# Fitting a nanobody to a helix-turn-helix regulator

A protein surface that mixes charged side chains, greasy patches and exposed backbone poses a chemical problem. A binder gains by covering the greasy parts, but any polar group it shuts away from water needs a new partner. Here that surface belongs to a helix-turn-helix transcriptional regulator from Heliorestis, and the binder is a nanobody of 118 residues.

Target sequence: MVNIASRVRDIRINKGIKQADIAEKMGLRHATYNRLETGARRLRAEHIPLIAEALGVTMAQLFGENTVESEETNKS

Starting nanobody: QVQLVEYGGGSVQAGGYLRLSCVASGSISSIVVMGWYRQAPGKERELVASINLFDDTDYADSVKGRFTISRDNAKNTVYLQMNSLKPEDTAVYYCAARRFGSPGYDYWGQGTQVTVSS

In silico complex, binder last:
């Protein structure tokens, strides 16, 4: 079910974060980051914690399903 | 607190080769880019090569095809293989590292001299 690249993209878009901002934080070319989000370039497990930090989410939120959606729904 | 230590500098004849290494220690988990800069006497420091977490590399035009940057994550070490050396490559070579979220290189080594004689 969870495609991590799609999950990363969805979280980024929902938070209003630009691809360029994440790429800059991680020291990547914008195009390289784009390929990570589309799945054209493989995300490596050792790099995922930095992606989670750049998105402002925990690893549980990145791999989990309901926390981001539930938090957004319940936020006053 | 990141410390960078360069190894492998020295003197070599034109056409020769050298391999530099840069060992990183300390709080290295936040390092996202490592690279090599050089500064020749009377010149500004310039980027030679860089490598990121996904092994994307960048090279100065003057070294493309002659120099190769690589990384060994198990040893926290970045290498610069320098082939077909020219007198114009004579400089102090510095290792540099860039942290997550930083706009530039935050950590620098002490530098190692490379001298290429004609």
């Amino acid at each position: 079910m969870v495609n991590i690249a799609s999950r990363v993209r969805d979280i980024r878009i929902n938070k209003g974060i630009k691809q360029a901002d994440i790429a800059e934080k991680m020291g990547l070319r914008h195009a390289t980051y784009n390929r990570l989000e589309t799945g054209a370039r493989r995300l490596r497990a050792e790099h995922i914690p930095l992606i989670a930090e750049a998105l402002g989410v925990t690893m549980a939120q990145l791999f989990g399903e309901n926390t981001v959606e539930s938090e957004e729904t319940n936020k006053s | 607190q990141v410390q960078l230590v360069e190894y492998g500098g020295g003197s070599v004849q034109a056409g020769g080769y050298l391999r530099l290494s840069c060992v990183a220690s300390g709080s290295i988990s936040s390092i996202v880019v490592m690279g090599w800069y050089r500064q020749a006497p009377g010149k500004e420091r310039e980027l030679v090569a860089s490598i990121n977490l996904f092994d994307d590399t960048d090279y100065a035009d003057s070294v493309k095809g002659r120099f190769t940057i690589s990384r060994d994550n198990a040893k926290n070490t970045v290498y610069l293989q320098m082939n077909s050396l020219k007198p114009e490559d004579t400089a102090v070579y510095y290792c540099a590292a860039r942290r997550f979220g930083s706009p530039g290189y935050d950590y620098w080594g002490q530098g190692t001299q490379v001298t290429v004689s004609s």

Every structure and outcome below is a computed prediction, with no affinity measurement behind it. Numbering runs sequentially along each chain and follows no antibody scheme.

The nanobody meets the target with its three binding loops. CDR1 lies by the target's Met26 and Gly27, CDR2 runs past Leu28, Arg29, Arg41 and His47, and CDR3 reaches the helices bearing Lys25 and Glu53. Each trial alters the running best, initially the starting design, and is compared with it.

## Trial 1: Phe100→Trp

Problem: How does Phe100→Trp alter the way the binder is predicted to recognise the target?

Solution: Predicted recognition worsens greatly, and the change is dropped. In CDR3, Phe100 nestles among the target's Lys25, Met26, Leu50, Glu53 and Ala54, a patch rich in hydrocarbon. With tryptophan, the complex cannot be modelled reliably. The larger ring may not fit between these helices.

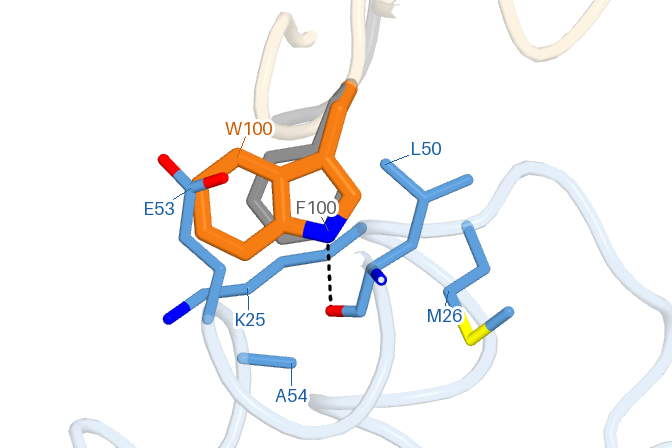
Phe100→Trp beside the target's Lys25, Met26, Leu50, Glu53 and Ala54, with the old side chain gray, the new one orange and target residues blue. The close-ups each come from a single predicted structure, whose polar contacts are dashed; the text goes by what most predictions agree on, which may be fewer bonds.

## Trial 2: Phe54→His

Problem: What is the net effect on predicted binding when the running best is altered to give the Phe54→His variant?

Solution: A net gain is predicted, and His54 is carried forward. In CDR2, Phe54 rests against the target's Leu28, Leu36 and His47, with a backbone hydrogen bond to Arg41. Histidine keeps these and adds close contact with Thr32, Arg41 and Arg44. A polar ring plausibly suits this partly charged hollow.

Nearby, the binder's Leu53 switches its backbone hydrogen bond from the target's His47 to Arg44. The binder's Asp56 settles against Arg29, while its Asn52 loses touch with Leu28.

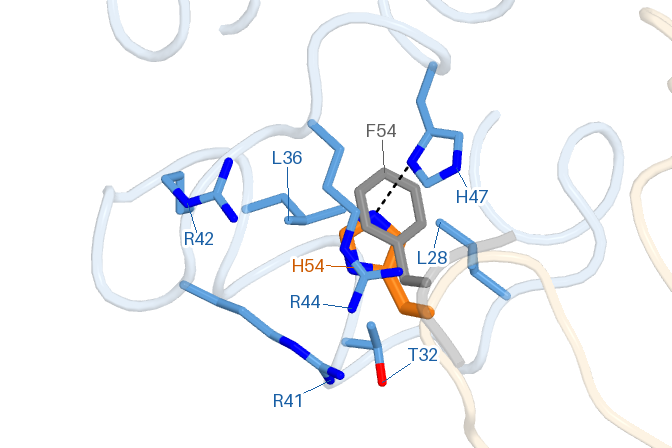
Phe54→His among the target's Leu28, Thr32, Leu36, Arg41, Arg44 and His47.

## Trial 3: Ser30→Arg

Problem: We would like to know whether the Ser30→Arg variant should be considered a predicted upgrade or downgrade.

Solution: An upgrade in the prediction, so Arg30 joins the running best. Ser30, in CDR1, only grazes the target's Leu50. Arginine is long enough to reach the target's Glu53 and form a salt bridge, a pairing of opposite charges that probably explains the gain.

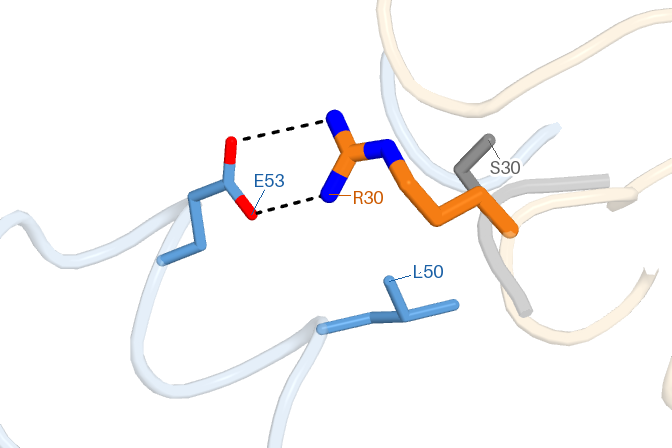
Ser30→Arg with the target's Leu50 and Glu53.

## Trial 4: Phe100→Ser

Problem: Is the Phe100→Ser variant predicted to be better or worse at binding than the running best?

Solution: Far worse in the prediction, so Phe100 stays. No dependable binding arrangement emerges. Small, polar serine presumably cannot cover the target's Met26, Leu50 and Ala54 as the ring does. Taken with the tryptophan result, this suggests a patch that is selective about size.

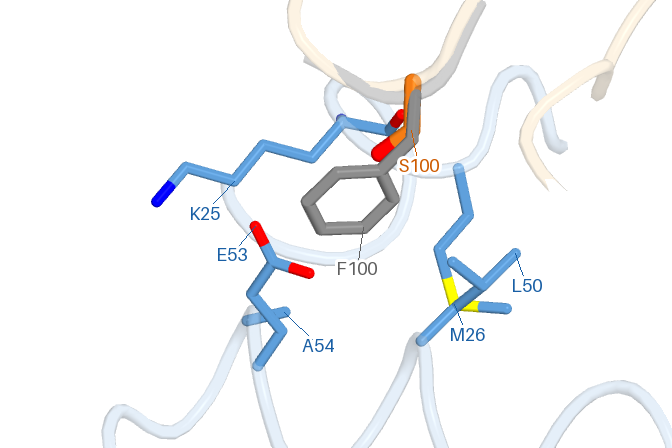
Phe100→Ser laid onto the earlier design's pose, beside the target's Lys25, Met26, Leu50, Glu53 and Ala54.

## Trial 5: Arg30→Gly, Leu53→Ile and Gly101→Glu

Problem: Do Arg30→Gly, Leu53→Ile and Gly101→Glu together weaken or strengthen predicted binding?

Solution: They weaken predicted binding sharply, and none is kept. Beforehand, Arg30 pairs with the target's Glu53, Leu53 leans on His47 and bonds through its backbone to Arg44, and Gly101 bonds backbone to backbone with Lys25. The variant has no trustworthy placement. Glycine cannot make the salt bridge, but the other changes may share the blame.

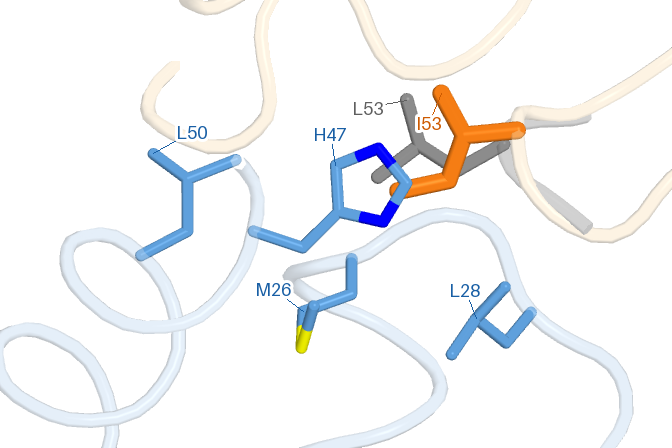
Leu53→Ile laid onto the earlier design's pose, near the target's Met26, Leu28, His47 and Leu50.

## Trial 6: Val33→Gln

Problem: How does Val33→Gln alter predicted recognition of the target?

Solution: Predicted recognition worsens, and valine stays. Val33, in CDR1, sits snugly on the target's Gly27, whereas glutamine only brushes it. Glycine has no side chain, so a compact nonpolar group probably covers its backbone better than a flexible polar one.

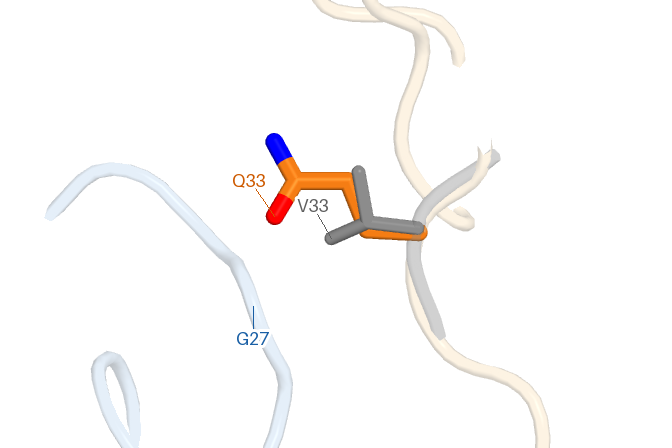
Val33→Gln next to the target's Gly27.

## Trial 7: Asp58→Phe

Problem: What is the net effect of Asp58→Phe on predicted binding?

Solution: A net loss is predicted, so the change is discarded. At the end of CDR2, Asp58 forms a salt bridge with the target's Arg29. Phenylalanine finds no lasting contact. The cost could come from the missing charge, the unpartnered greasy ring, or both.

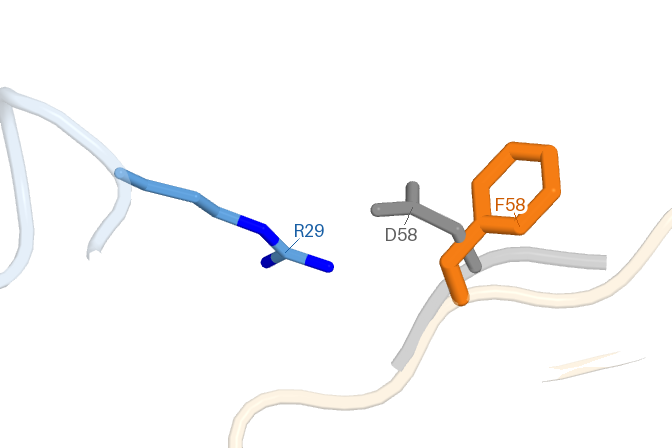
Asp58→Phe near the target's Arg29.

## Trial 8: Asn52→Ile

Problem: Should the Asn52→Ile variant be considered a predicted upgrade or downgrade?

Solution: A steep downgrade in the prediction, and Asn52 remains. In the running best, this CDR2 residue hydrogen-bonds to the backbone of the target's Gly27 and lies against Leu28. With isoleucine, the binder cannot be placed with any certainty. A branched hydrocarbon may crowd that backbone while offering it no polar partner.

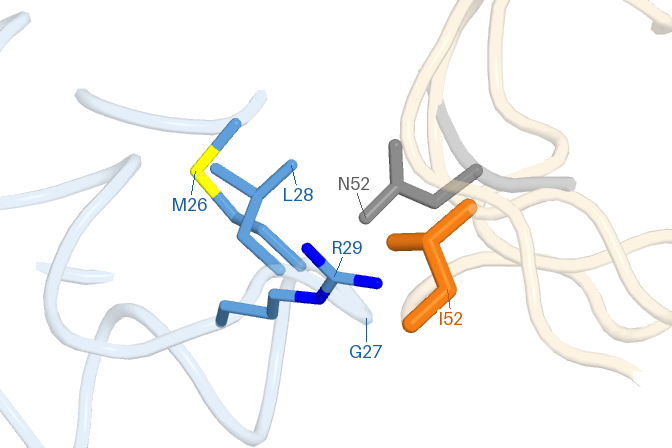
Asn52→Ile laid onto the earlier design's pose, beside the target's Met26, Gly27, Leu28 and Arg29.

## Trial 9: Gly101→Phe

Problem: Is the Gly101→Phe variant predicted to bind better or worse than the running best?

Solution: Worse in the prediction, so glycine stays. The backbone hydrogen bond from this CDR3 position to the target's Lys25 survives, and the new ring even rests against that lysine. The contacts do not explain the loss, though the loop may need glycine's flexibility.

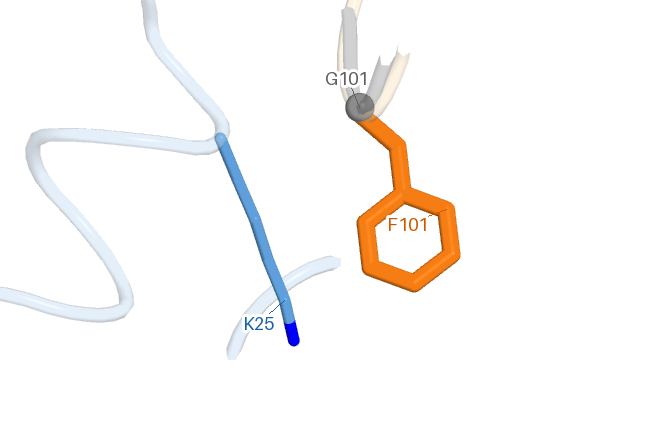
Gly101→Phe beside the target's Lys25.

## Trial 10: Arg30→Val, Asn52→Leu and Asp55→Gln

Problem: Do Arg30→Val, Asn52→Leu and Asp55→Gln together weaken or strengthen predicted binding?

Solution: They weaken predicted binding greatly, and all are dropped. The original side chains each have a polar partner on the target: Arg30 has Glu53, Asn52 has the Gly27 backbone, and Asp55 in CDR2 has a salt bridge with Arg44. No reliable complex emerges for the variant, and the loss cannot be assigned to any one change.

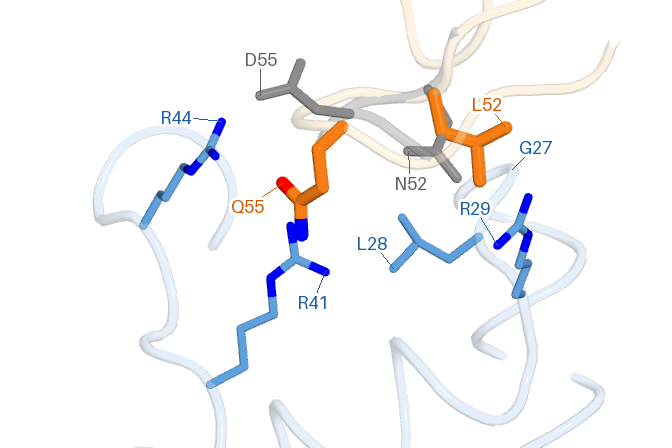
Asn52→Leu and Asp55→Gln laid onto the earlier design's pose, near the target's Gly27, Leu28, Arg29, Arg41 and Arg44.

## Trial 11: Asp56→Leu

Problem: How does Asp56→Leu alter predicted recognition of the target?

Solution: Predicted recognition worsens severely, and Asp56 is retained. This CDR2 aspartate lies against the target's Arg29 and Thr32, hydrogen-bonds to Thr32 and forms a salt bridge with Arg41. The leucine variant's position on the target is uncertain. Leucine is similar in shape but nonpolar, so the lost polar chemistry is the likely cause.

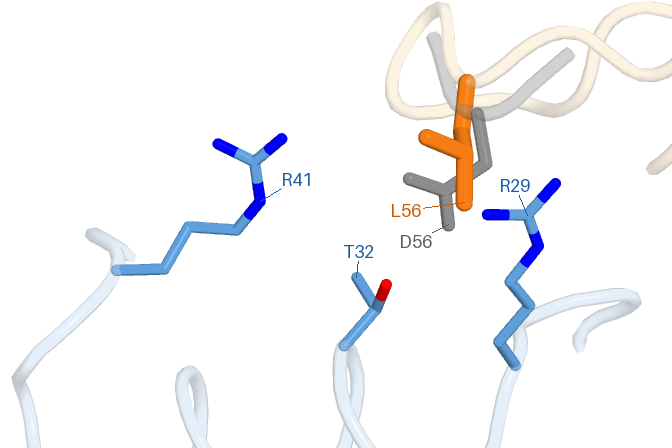
Asp56→Leu among the target's Arg29, Thr32 and Arg41.

## Trial 12: His54→Tyr, Arg99→Leu and Pro103→Arg

Problem: What is the net effect on predicted binding of combining His54→Tyr, Arg99→Leu and Pro103→Arg?

Solution: A large net gain is predicted, and all three enter the running best. Tyr54 keeps histidine's contacts with the target's Leu28, Leu36 and Arg44, and its hydrogen bonds to Arg41 and His47. It also presses against Arg41 and adds a hydrogen bond to the Arg44 backbone.

In CDR3, position 99 makes no lasting contact before or after, and Arg103 just grazes the target's Glu24, where proline had no stable partner. Tyrosine's ring and hydroxyl offer an appealing explanation, but no variant isolates their contribution.

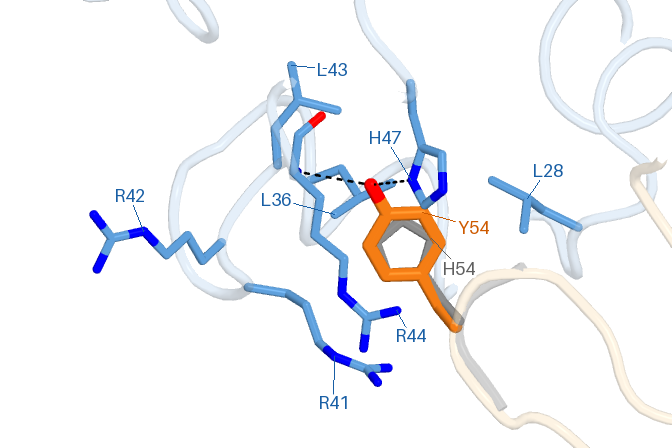
His54→Tyr among the target's Leu28, Leu36, Arg41, Arg44 and His47.

## Trial 13: Val32→Arg, Tyr54→Glu and Thr57→Leu

Problem: Should the variant with Val32→Arg, Tyr54→Glu and Thr57→Leu be considered a predicted upgrade or downgrade?

Solution: A downgrade in the prediction, so none is kept. In CDR1, Val32 covers the target's Met26 and Gly27, while arginine covers Met26 and Leu50. Glu54 gains salt bridges with the target's Arg41 and Arg44 but lacks tyrosine's ring and its bond to the Arg44 backbone. Leu57 preserves threonine's backbone bond to Arg29, and the binder's Asn52 slips off Leu28. Whichever change is responsible, new salt bridges do not guarantee improvement.

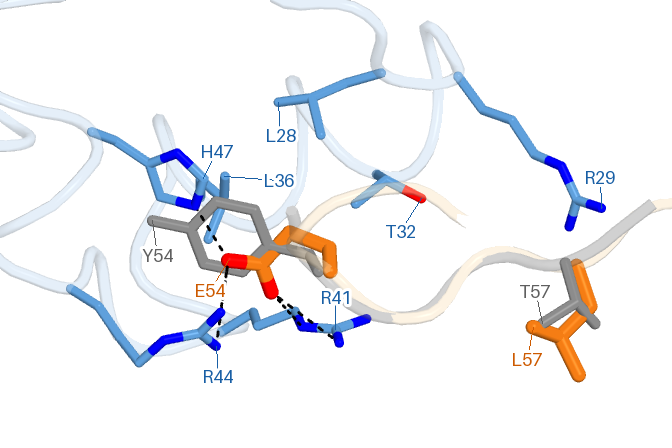
Tyr54→Glu and Thr57→Leu with the target's Leu28, Arg29, Thr32, Leu36, Arg41, Arg44 and His47.

## Trial 14: Asn52→Ser

Problem: Is the Asn52→Ser variant predicted to bind better or worse than the running best?

Solution: They are comparable in the prediction, and Asn52 stays. Serine loses the hydrogen bond to the target's Gly27 and only skims Gly27 and Leu28. The binder's Asp56 gains a bond to the Arg29 backbone, while its Asp58 loses the salt bridge to Arg29. Asparagine's bond thus seems dispensable, which points to shape or greasiness as isoleucine's problem.

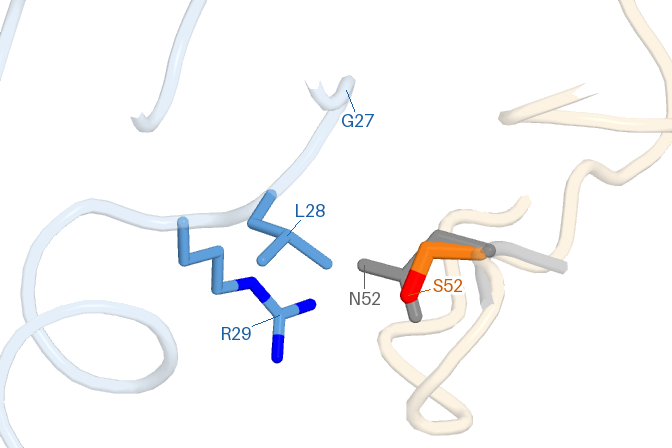
Asn52→Ser beside the target's Gly27, Leu28 and Arg29.

## Trial 15: Asp58→Thr

Problem: Does Asp58→Thr weaken or strengthen predicted binding?

Solution: Neither; predicted binding is steady, and the running best keeps Asp58. Threonine gives up the salt bridge and makes only glancing contact with the target's Arg29. That bridge evidently contributes little, so phenylalanine's earlier cost more likely reflects its bulky, nonpolar ring.

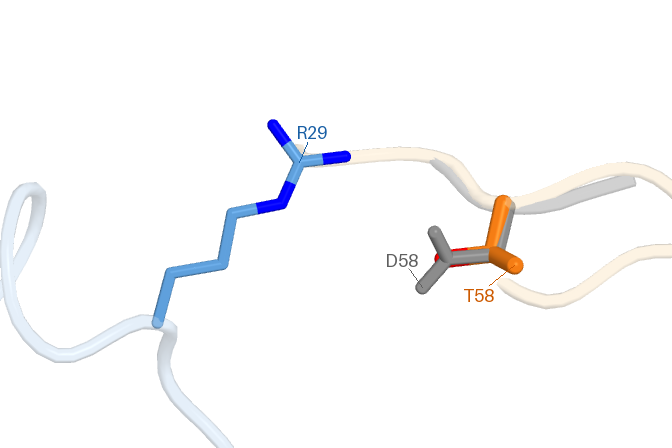
Asp58→Thr near the target's Arg29.

## Trial 16: Val32→Arg, Thr57→Asp and Asp58→His

Problem: How do Val32→Arg, Thr57→Asp and Asp58→His together alter predicted recognition of the target?

Solution: Predicted recognition worsens greatly, and the set is discarded. Arg32 keeps valine's contacts, adds Lys25, and hydrogen-bonds to the backbone of the target's Glu24 and Lys25. Meanwhile the binder's Arg98 loses its own bond to Glu24, perhaps through competition. Asp57 retains the backbone bond to Arg29, but His58 loses the salt bridge and finds no other partner. These effects cannot be separated.

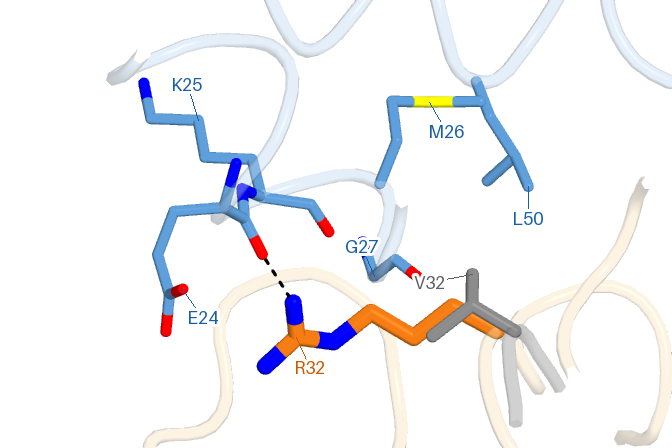
Val32→Arg with the target's Glu24, Lys25, Met26, Gly27 and Leu50.

## Trial 17: Asp56→Tyr

Problem: What is the net effect of Asp56→Tyr on predicted binding?

Solution: A net loss is predicted, and Asp56 stays. Tyrosine still lies against the target's Arg29 and now hydrogen-bonds to it, but aspartate's bond to Thr32 disappears. So does the backbone bond from the binder's Thr57 to Arg29, suggesting that the larger ring disturbs the loop.

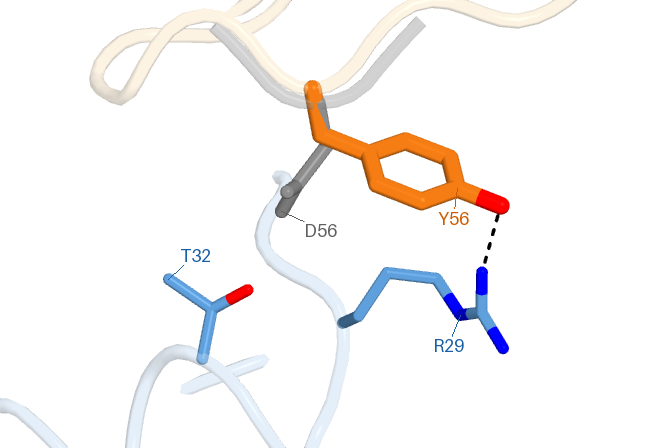
Asp56→Tyr beside the target's Arg29 and Thr32.

## What this target wants from a binder

The overall best is the design from trial 12, which differs from the start by Ser30→Arg, Phe54→Tyr, Arg99→Leu and Pro103→Arg. It is predicted to bind far better than the starting design, with a confidently modelled interface.

Final nanobody: QVQLVEYGGGSVQAGGYLRLSCVASGSISRIVVMGWYRQAPGKERELVASINLYDDTDYADSVKGRFTISRDNAKNTVYLQMNSLKPEDTAVYYCAARLFGSRGYDYWGQGTQVTVSS

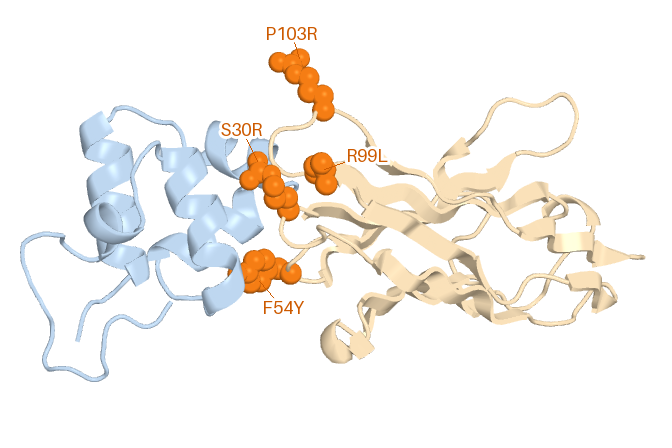
The whole final complex, with the target pale blue, the binder pale orange and the side chains that differ from the start as orange spheres.

The predictions favor two aromatic anchors on the binder. Phe100 suits the target's patch around Met26, Leu50 and Ala54, where neither tryptophan nor serine serves. Position 54 favors a ring that can also hydrogen-bond, between the target's leucines and its Arg41, Arg44 and His47. Histidine improves on phenylalanine, and tyrosine appears in the best design, though it arrives with other changes.

Around these anchors, the predictions favor the binder's Arg30 opposite the target's Glu53, compact Val33 over Gly27, Asp56 beside Thr32, and glycine at 101. Small polar residues suffice at binder positions 52 and 58. The best design also holds the target through hydrogen bonds involving backbone, made by its Leu53, Thr57, Arg98 and Gly101.

The predictions disfavor bulky or greasy replacements at 52, 56 and 58, and a ring at 101. They also caution against judging a change by its new contacts alone, since an added salt bridge or hydrogen bond can come with a poorer design.